# Shaping a minibinder against a polygalacturonase inhibitor

The target was a polygalacturonase inhibitor from the commelinid plants, or possibly one domain of it. Proteins of this family defend plants against pectin-degrading enzymes.

Target sequence: MPLIHSEALILLSLTYANKNALFFLLFVSHLTLSSSLDCNAADRRVLLNVKSELGNPPELSAWLPATNCCTWSNVYCSDTGRIGSIYLFSLNVSTTIPHSLGDLSELQVIQLQNIPGIYGTIPTSFSKLTKLETLDLTNNSVSGPIPDFLSHTNLSLLDLSDNKFSGPIPLSLTKLPNLR

The site combined a face of strands, bearing aromatic, polar and acidic side chains, with a long, largely hydrophobic loop near the target's N-terminus. The binder was a 93-residue design with three helices.

Starting binder: MTLEEFQKKQQEIIENSESLKEMDMELYKFRLEDGLPLLMEEVKEKIKEKGKKPLSDEEVEHKAKLAAHEKLNEEKLEFRDAFREAQEKKKKQ

Every structure and binding outcome here came from computation, not from measurement. A script chose the replacements, and each candidate was built on the running best and compared with it.

## Helix 1 and the target's long loop

The first candidate was Leu3 to Glu, and the resulting binder was predicted to grip the target more tightly than the starting design. The binder's Leu3, in helix 1, had rested against target Phe24, whereas the glutamate found no lasting partner. The pose shifted, and binder Phe6 also left Phe24, Ile14 left target Tyr16, and Lys21 lost its salt bridge to target Asp162. These losses did not explain the gain, but Glu3 was carried forward.

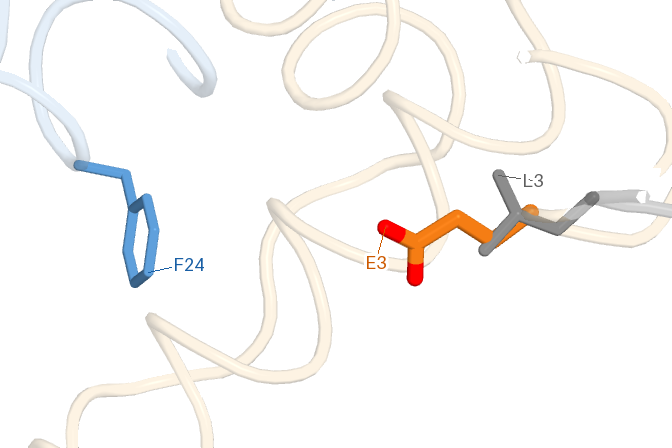
Leu3 to Glu near target Phe24, with the old side chain in gray, the new one in orange and target residues in blue. Each close-up shows one of several predicted models, with close polar atoms joined by dashes; the text goes by what most predictions agree on, which may be fewer bonds.

## Helices 2 and 3 along the strands

Engineered into the running best, Lys76 to Asn greatly loosened predicted binding. From helix 3, the lysine had formed salt bridges with target Asp136 and Asp159. The variant could not be placed on the target with confidence. Asparagine is short and neutral, so it probably lacked both the reach and the charge that this acidic patch called for.

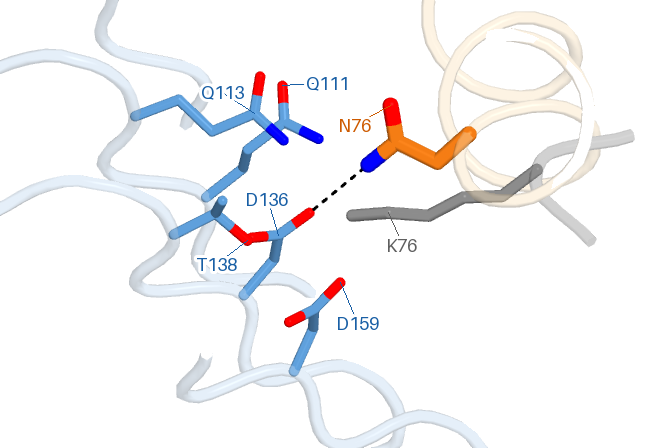
Lys76 to Asn, with target Gln111, Gln113, Asp136, Thr138 and Asp159.

In the candidate combining Met25 to Phe and Leu66 to Met, modelled recognition of the target was poorer than in the running best. Met25 in helix 2 had touched target Phe89, and Leu66 in helix 3 had lain against target Tyr76 and Tyr87. No reliable pose emerged. Both replacements stayed hydrophobic, so shape may have been the trouble, though neither could be blamed alone.

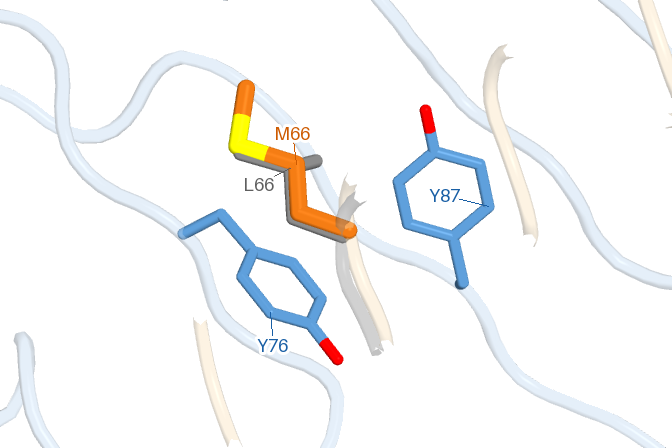
Leu66 to Met beside target Tyr76 and Tyr87, with the variant laid onto the earlier design's pose.

Scoring Glu45 to Lys suggested essentially unchanged binding. Neither side chain at this helix 2 position held a steady contact with the target, which probably explained why reversing the charge mattered so little. The running best kept Glu45.

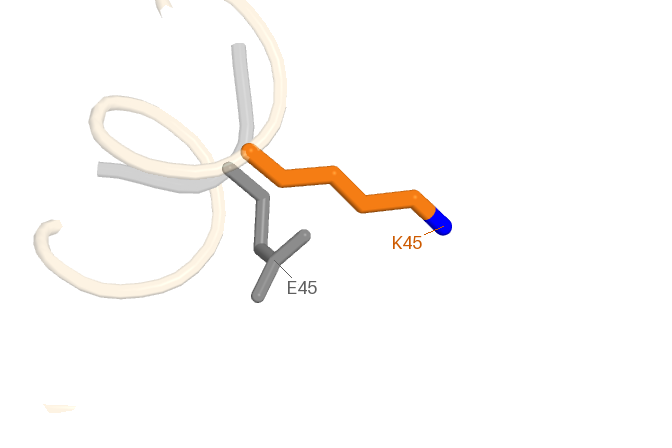
Glu45 to Lys, with no target residue close enough to be drawn.

The short version for His62 to Ile: predicted binding was far worse. This helix 3 histidine had nestled against target Thr71 and Tyr76 while hydrogen bonding to the backbone of Trp72 and Val75. The isoleucine variant had no dependable pose. A hydrocarbon side chain cannot make those bonds, and it would likely have left the target's backbone groups without a partner.

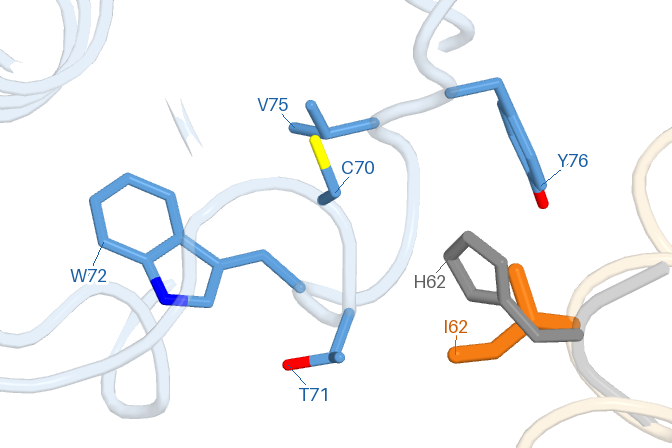
His62 to Ile among target Cys70, Thr71, Trp72, Val75 and Tyr76, with the variant laid onto the earlier design's pose.

For the binder carrying Met25 to Pro, the computed association was strongly disfavored relative to the running best. In place of the methionine's contact with target Phe89, there was again no trustworthy pose to inspect. Proline lacks the backbone hydrogen that a helix relies on, so distortion of helix 2 may have compounded the loss of packing.

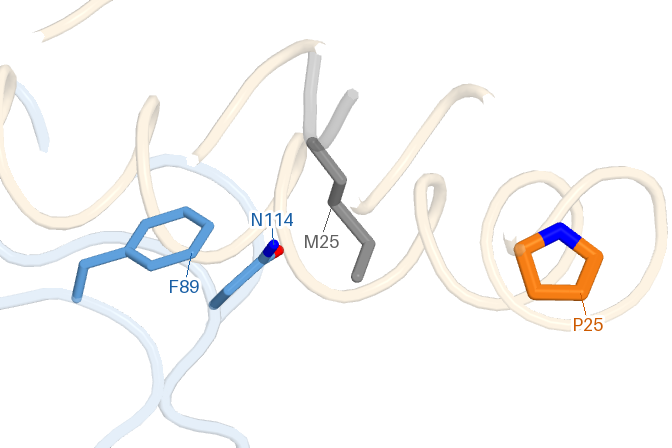
Met25 to Pro near target Phe89 and Asn114, with the variant laid onto the earlier design's pose.

Next came Asn73 to Leu, which gave a tighter predicted binder than the running best. The helix 3 asparagine had hydrogen bonded to target Gln111. In a shifted pose, leucine instead packed against target Tyr87, Thr134 and Asp136. Even polar residues offer carbon surfaces, and covering them was plausibly worth more than the hydrogen bond. Leu73 was kept.

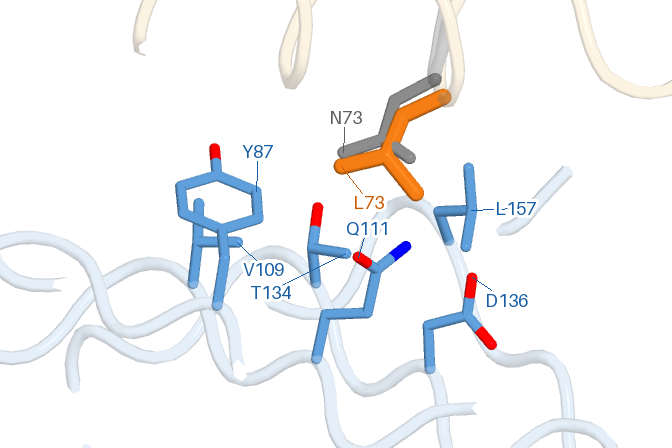
Asn73 to Leu, with target Tyr87, Val109, Gln111, Thr134, Asp136 and Leu157.

Introducing Tyr28 to Arg tightened modelled binding further. Tyrosine at this helix 2 position had leaned on target Phe89. Arginine preserved that contact and added hydrogen bonds to target Gln111 and Gln113, suggesting that a long side chain with a polar tip could serve both kinds of neighbor. The pose moved, taking binder Met25 off Phe89 and breaking the bond from His62 to target Trp72. Arg28 joined the running best.

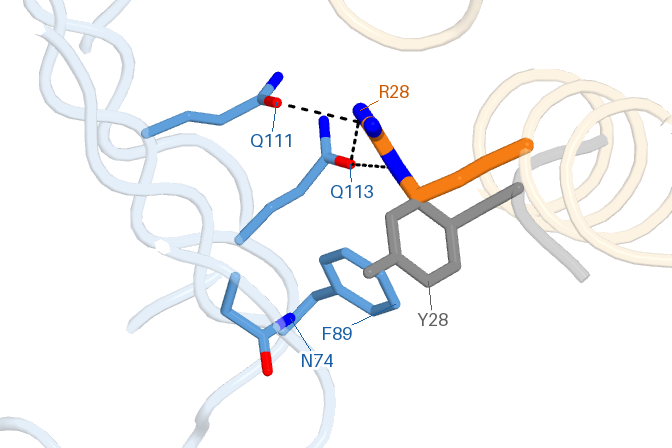
Tyr28 to Arg, with target Asn74, Phe89, Gln111 and Gln113.

## Between the long loop and the strands

In the variant with Lys46 to Arg and Leu66 to His, predicted recognition improved over the running best. Lys46 in helix 2 had no stable contact by then, but arginine reached Leu26 and Leu33 in the target's long loop. His66 retained the leucine's packing on target Tyr76 and Tyr87 and extended it to His30 and Leu31.

As the pose shifted, binder Glu42 met target Leu25, and Ile47 and Lys52 met Leu33, while Leu73 left Tyr87. Broader engagement of the loop probably helped, though the credit could not be divided. Both replacements went forward.

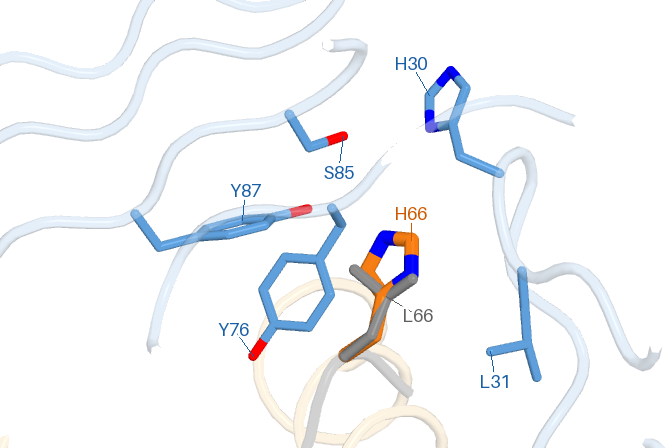
Leu66 to His, with target His30, Leu31, Tyr76, Ser85 and Tyr87, and the old binder laid onto the new pose.

Scoring Glu3 to Leu, His66 to Leu and Leu73 to Asn together suggested much poorer binding. All three restored starting residues. Leu3 only grazed target Leu25, much as Glu3 had grazed Ala21. Leu66 held the two tyrosines but gave up His30 and Leu31, and Asn73 traded packing on target Thr134, Asp136 and Leu157 for its old bond to Gln111.

Binder Arg28 and Lys76 also lost hydrogen bonds, to target Gln113 and Thr138 respectively. The drop agreed with the earlier results without isolating any replacement, and the running best stood.

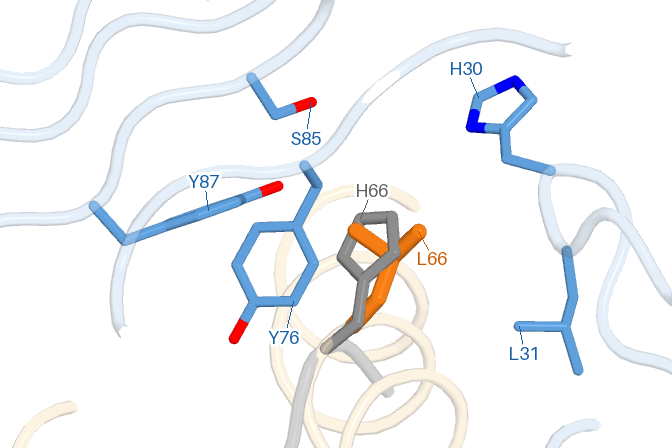
His66 to Leu, with target His30, Leu31, Tyr76, Ser85 and Tyr87.

## Helix 2 and the rim near target Asn139

The short version for Lys21 to Leu: likely no real change in binding. The helix 2 lysine had packed against target Asn139, and leucine touched both Asn139 and Asn114. Binder Leu73 regained Tyr87, but Lys52 and Leu55 lost target Ser34, and Glu59 lost its bond to Ser35. The gains and losses may have cancelled, and Lys21 stayed.

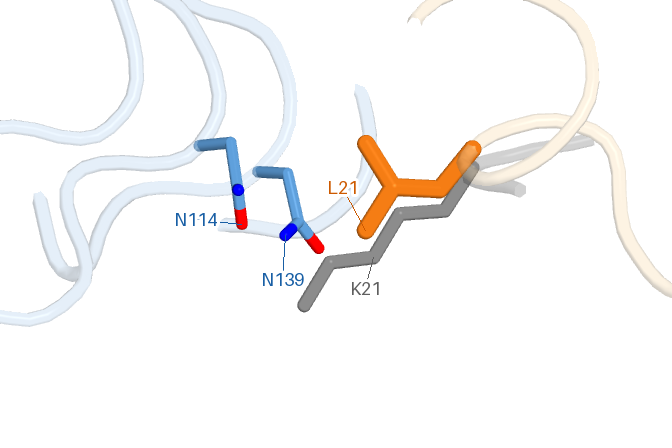
Lys21 to Leu beside target Asn114 and Asn139.

For the binder carrying Lys21 to Thr, Val43 to Ile and Glu49 to Ile, all in helix 2, the computed association was on par with the running best. The short threonine only skimmed target Asn114, Asn139 and Asp162. Ile43 reached target Leu26, which valine had not, and position 49 remained out of contact.

Binder Phe6, Leu38 and Leu39 picked up target Leu25, while Arg46 lost Leu33 and His66 lost Tyr87. The extra hydrophobic contacts brought no net benefit, and none of the replacements was kept.

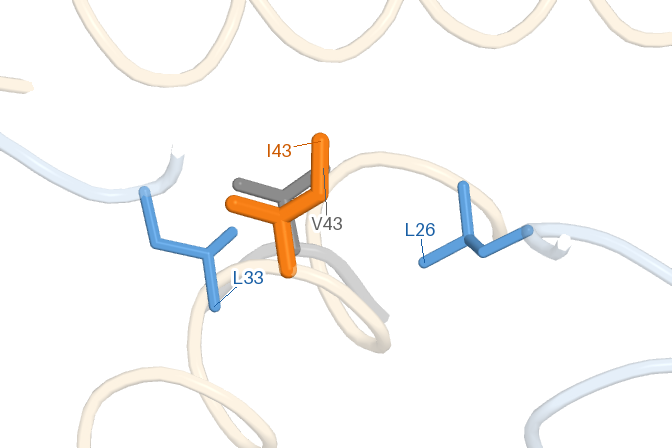
Val43 to Ile near target Leu26 and Leu33.

Lys21 to Arg was evaluated next, and the result was predicted to bind about as tightly as the running best. Arginine lay against target Asn139 just as lysine had. Binder Phe6 and Leu39 gained target Leu25, and Leu73 gained Tyr87, to little effect. Position 21 appeared tolerant of both size and charge, and the lysine remained.

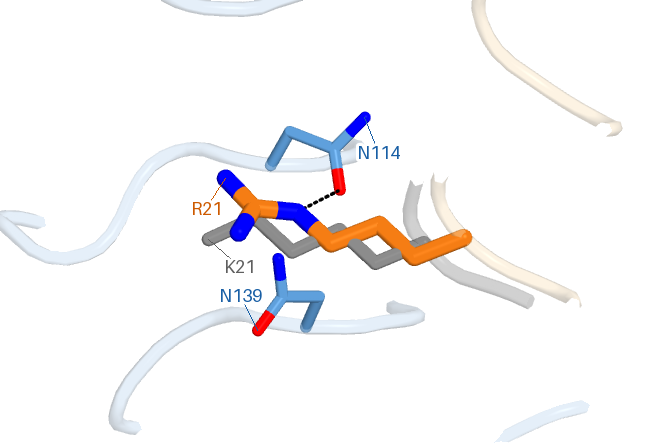
Lys21 to Arg beside target Asn114 and Asn139.

## Around target Phe89

Engineered into the running best, Arg28 to Trp, Leu39 to Ile and Lys50 to Pro loosened predicted binding. Tryptophan still covered target Phe89 but lacked arginine's hydrogen bond to Gln113. Ile39 touched target Phe24 where leucine had no steady contact, and Pro50 gave up the lysine's faint touch on Leu33.

The pose shifted, restoring the contacts of binder His62 with Trp72 and Leu73 with Tyr87, but pulling Lys52 off Leu33 and Ser34, and Leu55 off Ser34. The result fitted a preference for arginine over aromatics at position 28, although a proline in helix 2 could also have been responsible. The candidate was set aside.

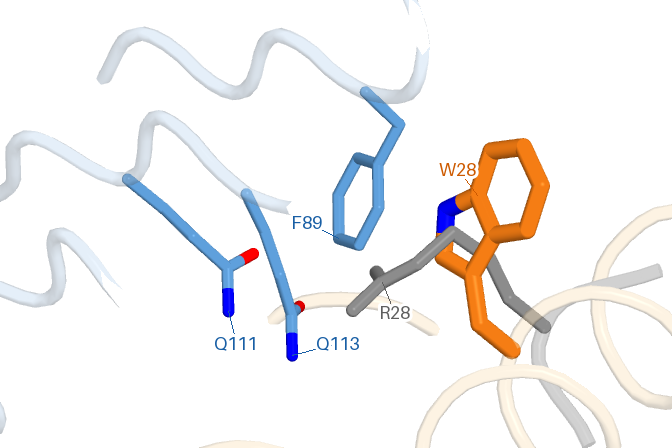
Arg28 to Trp, with target Phe89, Gln111 and Gln113.

In the candidate with Leu20 to Arg, His69 to Tyr and Leu77 to Gly, modelled recognition improved over the running best. Position 20 in helix 2 had no steady contact before or after, and Gly77 in helix 3 surrendered the leucine's packing on target Arg180. Tyr69, also in helix 3, kept the histidine's contacts with target Tyr76, Tyr87 and Phe89 and added a hydrogen bond to Asn74.

Binder His66 gained a bond to Tyr87, Leu73 touched Gln111, and His62 exchanged a backbone bond to Cys70 for one to Trp72, while Glu74 left target Val28. Tyr69 offered the most visible explanation but was never tested alone. All three replacements were retained.

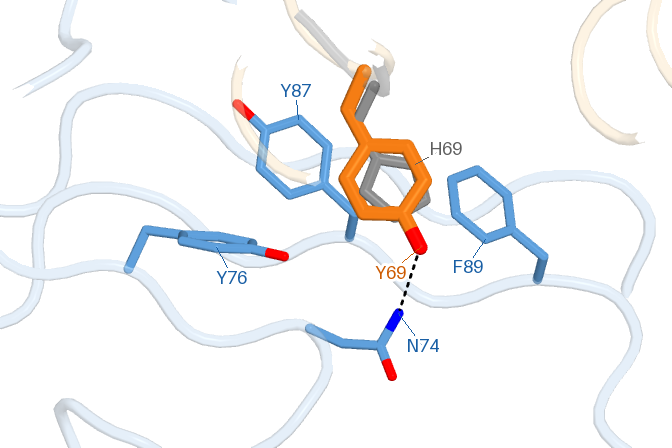
His69 to Tyr, with target Asn74, Tyr76, Tyr87 and Phe89.

## What the target wanted from a binder

That candidate was the overall best, with a confidently modelled interface and far better predicted binding than the start. It carried Glu3, Arg20, Arg28, Arg46, His66, Tyr69, Leu73 and Gly77.

Final binder: MTEEEFQKKQQEIIENSESRKEMDMELRKFRLEDGLPLLMEEVKERIKEKGKKPLSDEEVEHKAKHAAYEKLLEEKGEFRDAFREAQEKKKKQ

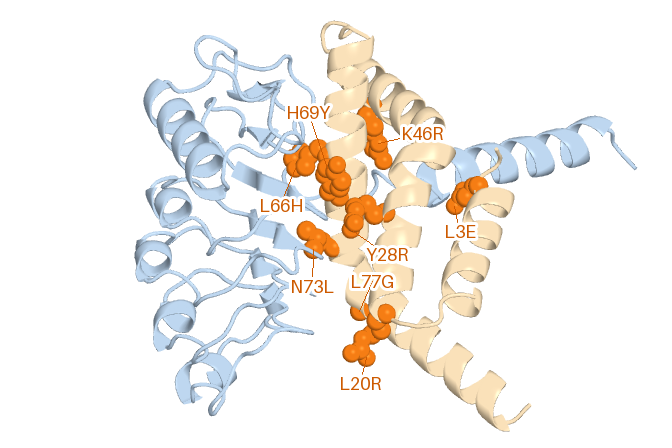
The final complex, with the target in pale blue, the binder in pale orange and side chains that differ from the start as orange spheres.

The predictions favored an interface carried mainly by helix 3. It needed a long, positive side chain at 76 for target Asp136 and Asp159, a hydrogen-bonding ring at 62 for the backbone of Trp72 and Val75, and a hydrophobic residue at 73 over Thr134 and Asp136. Polar rings at 66 and 69 suited the area around target Tyr76 and Tyr87, though the evidence came from combined replacements.

On helix 2, the predictions favored arginine at 28, spanning target Phe89 and Gln113. Glutamate beat leucine at position 3 for unclear reasons, while positions 21 and 45 tolerated the changes tried. The replacements to avoid were those that removed the charge at 76, stripped the hydrogen bonding from 62, or put proline into helix 2, especially at 25.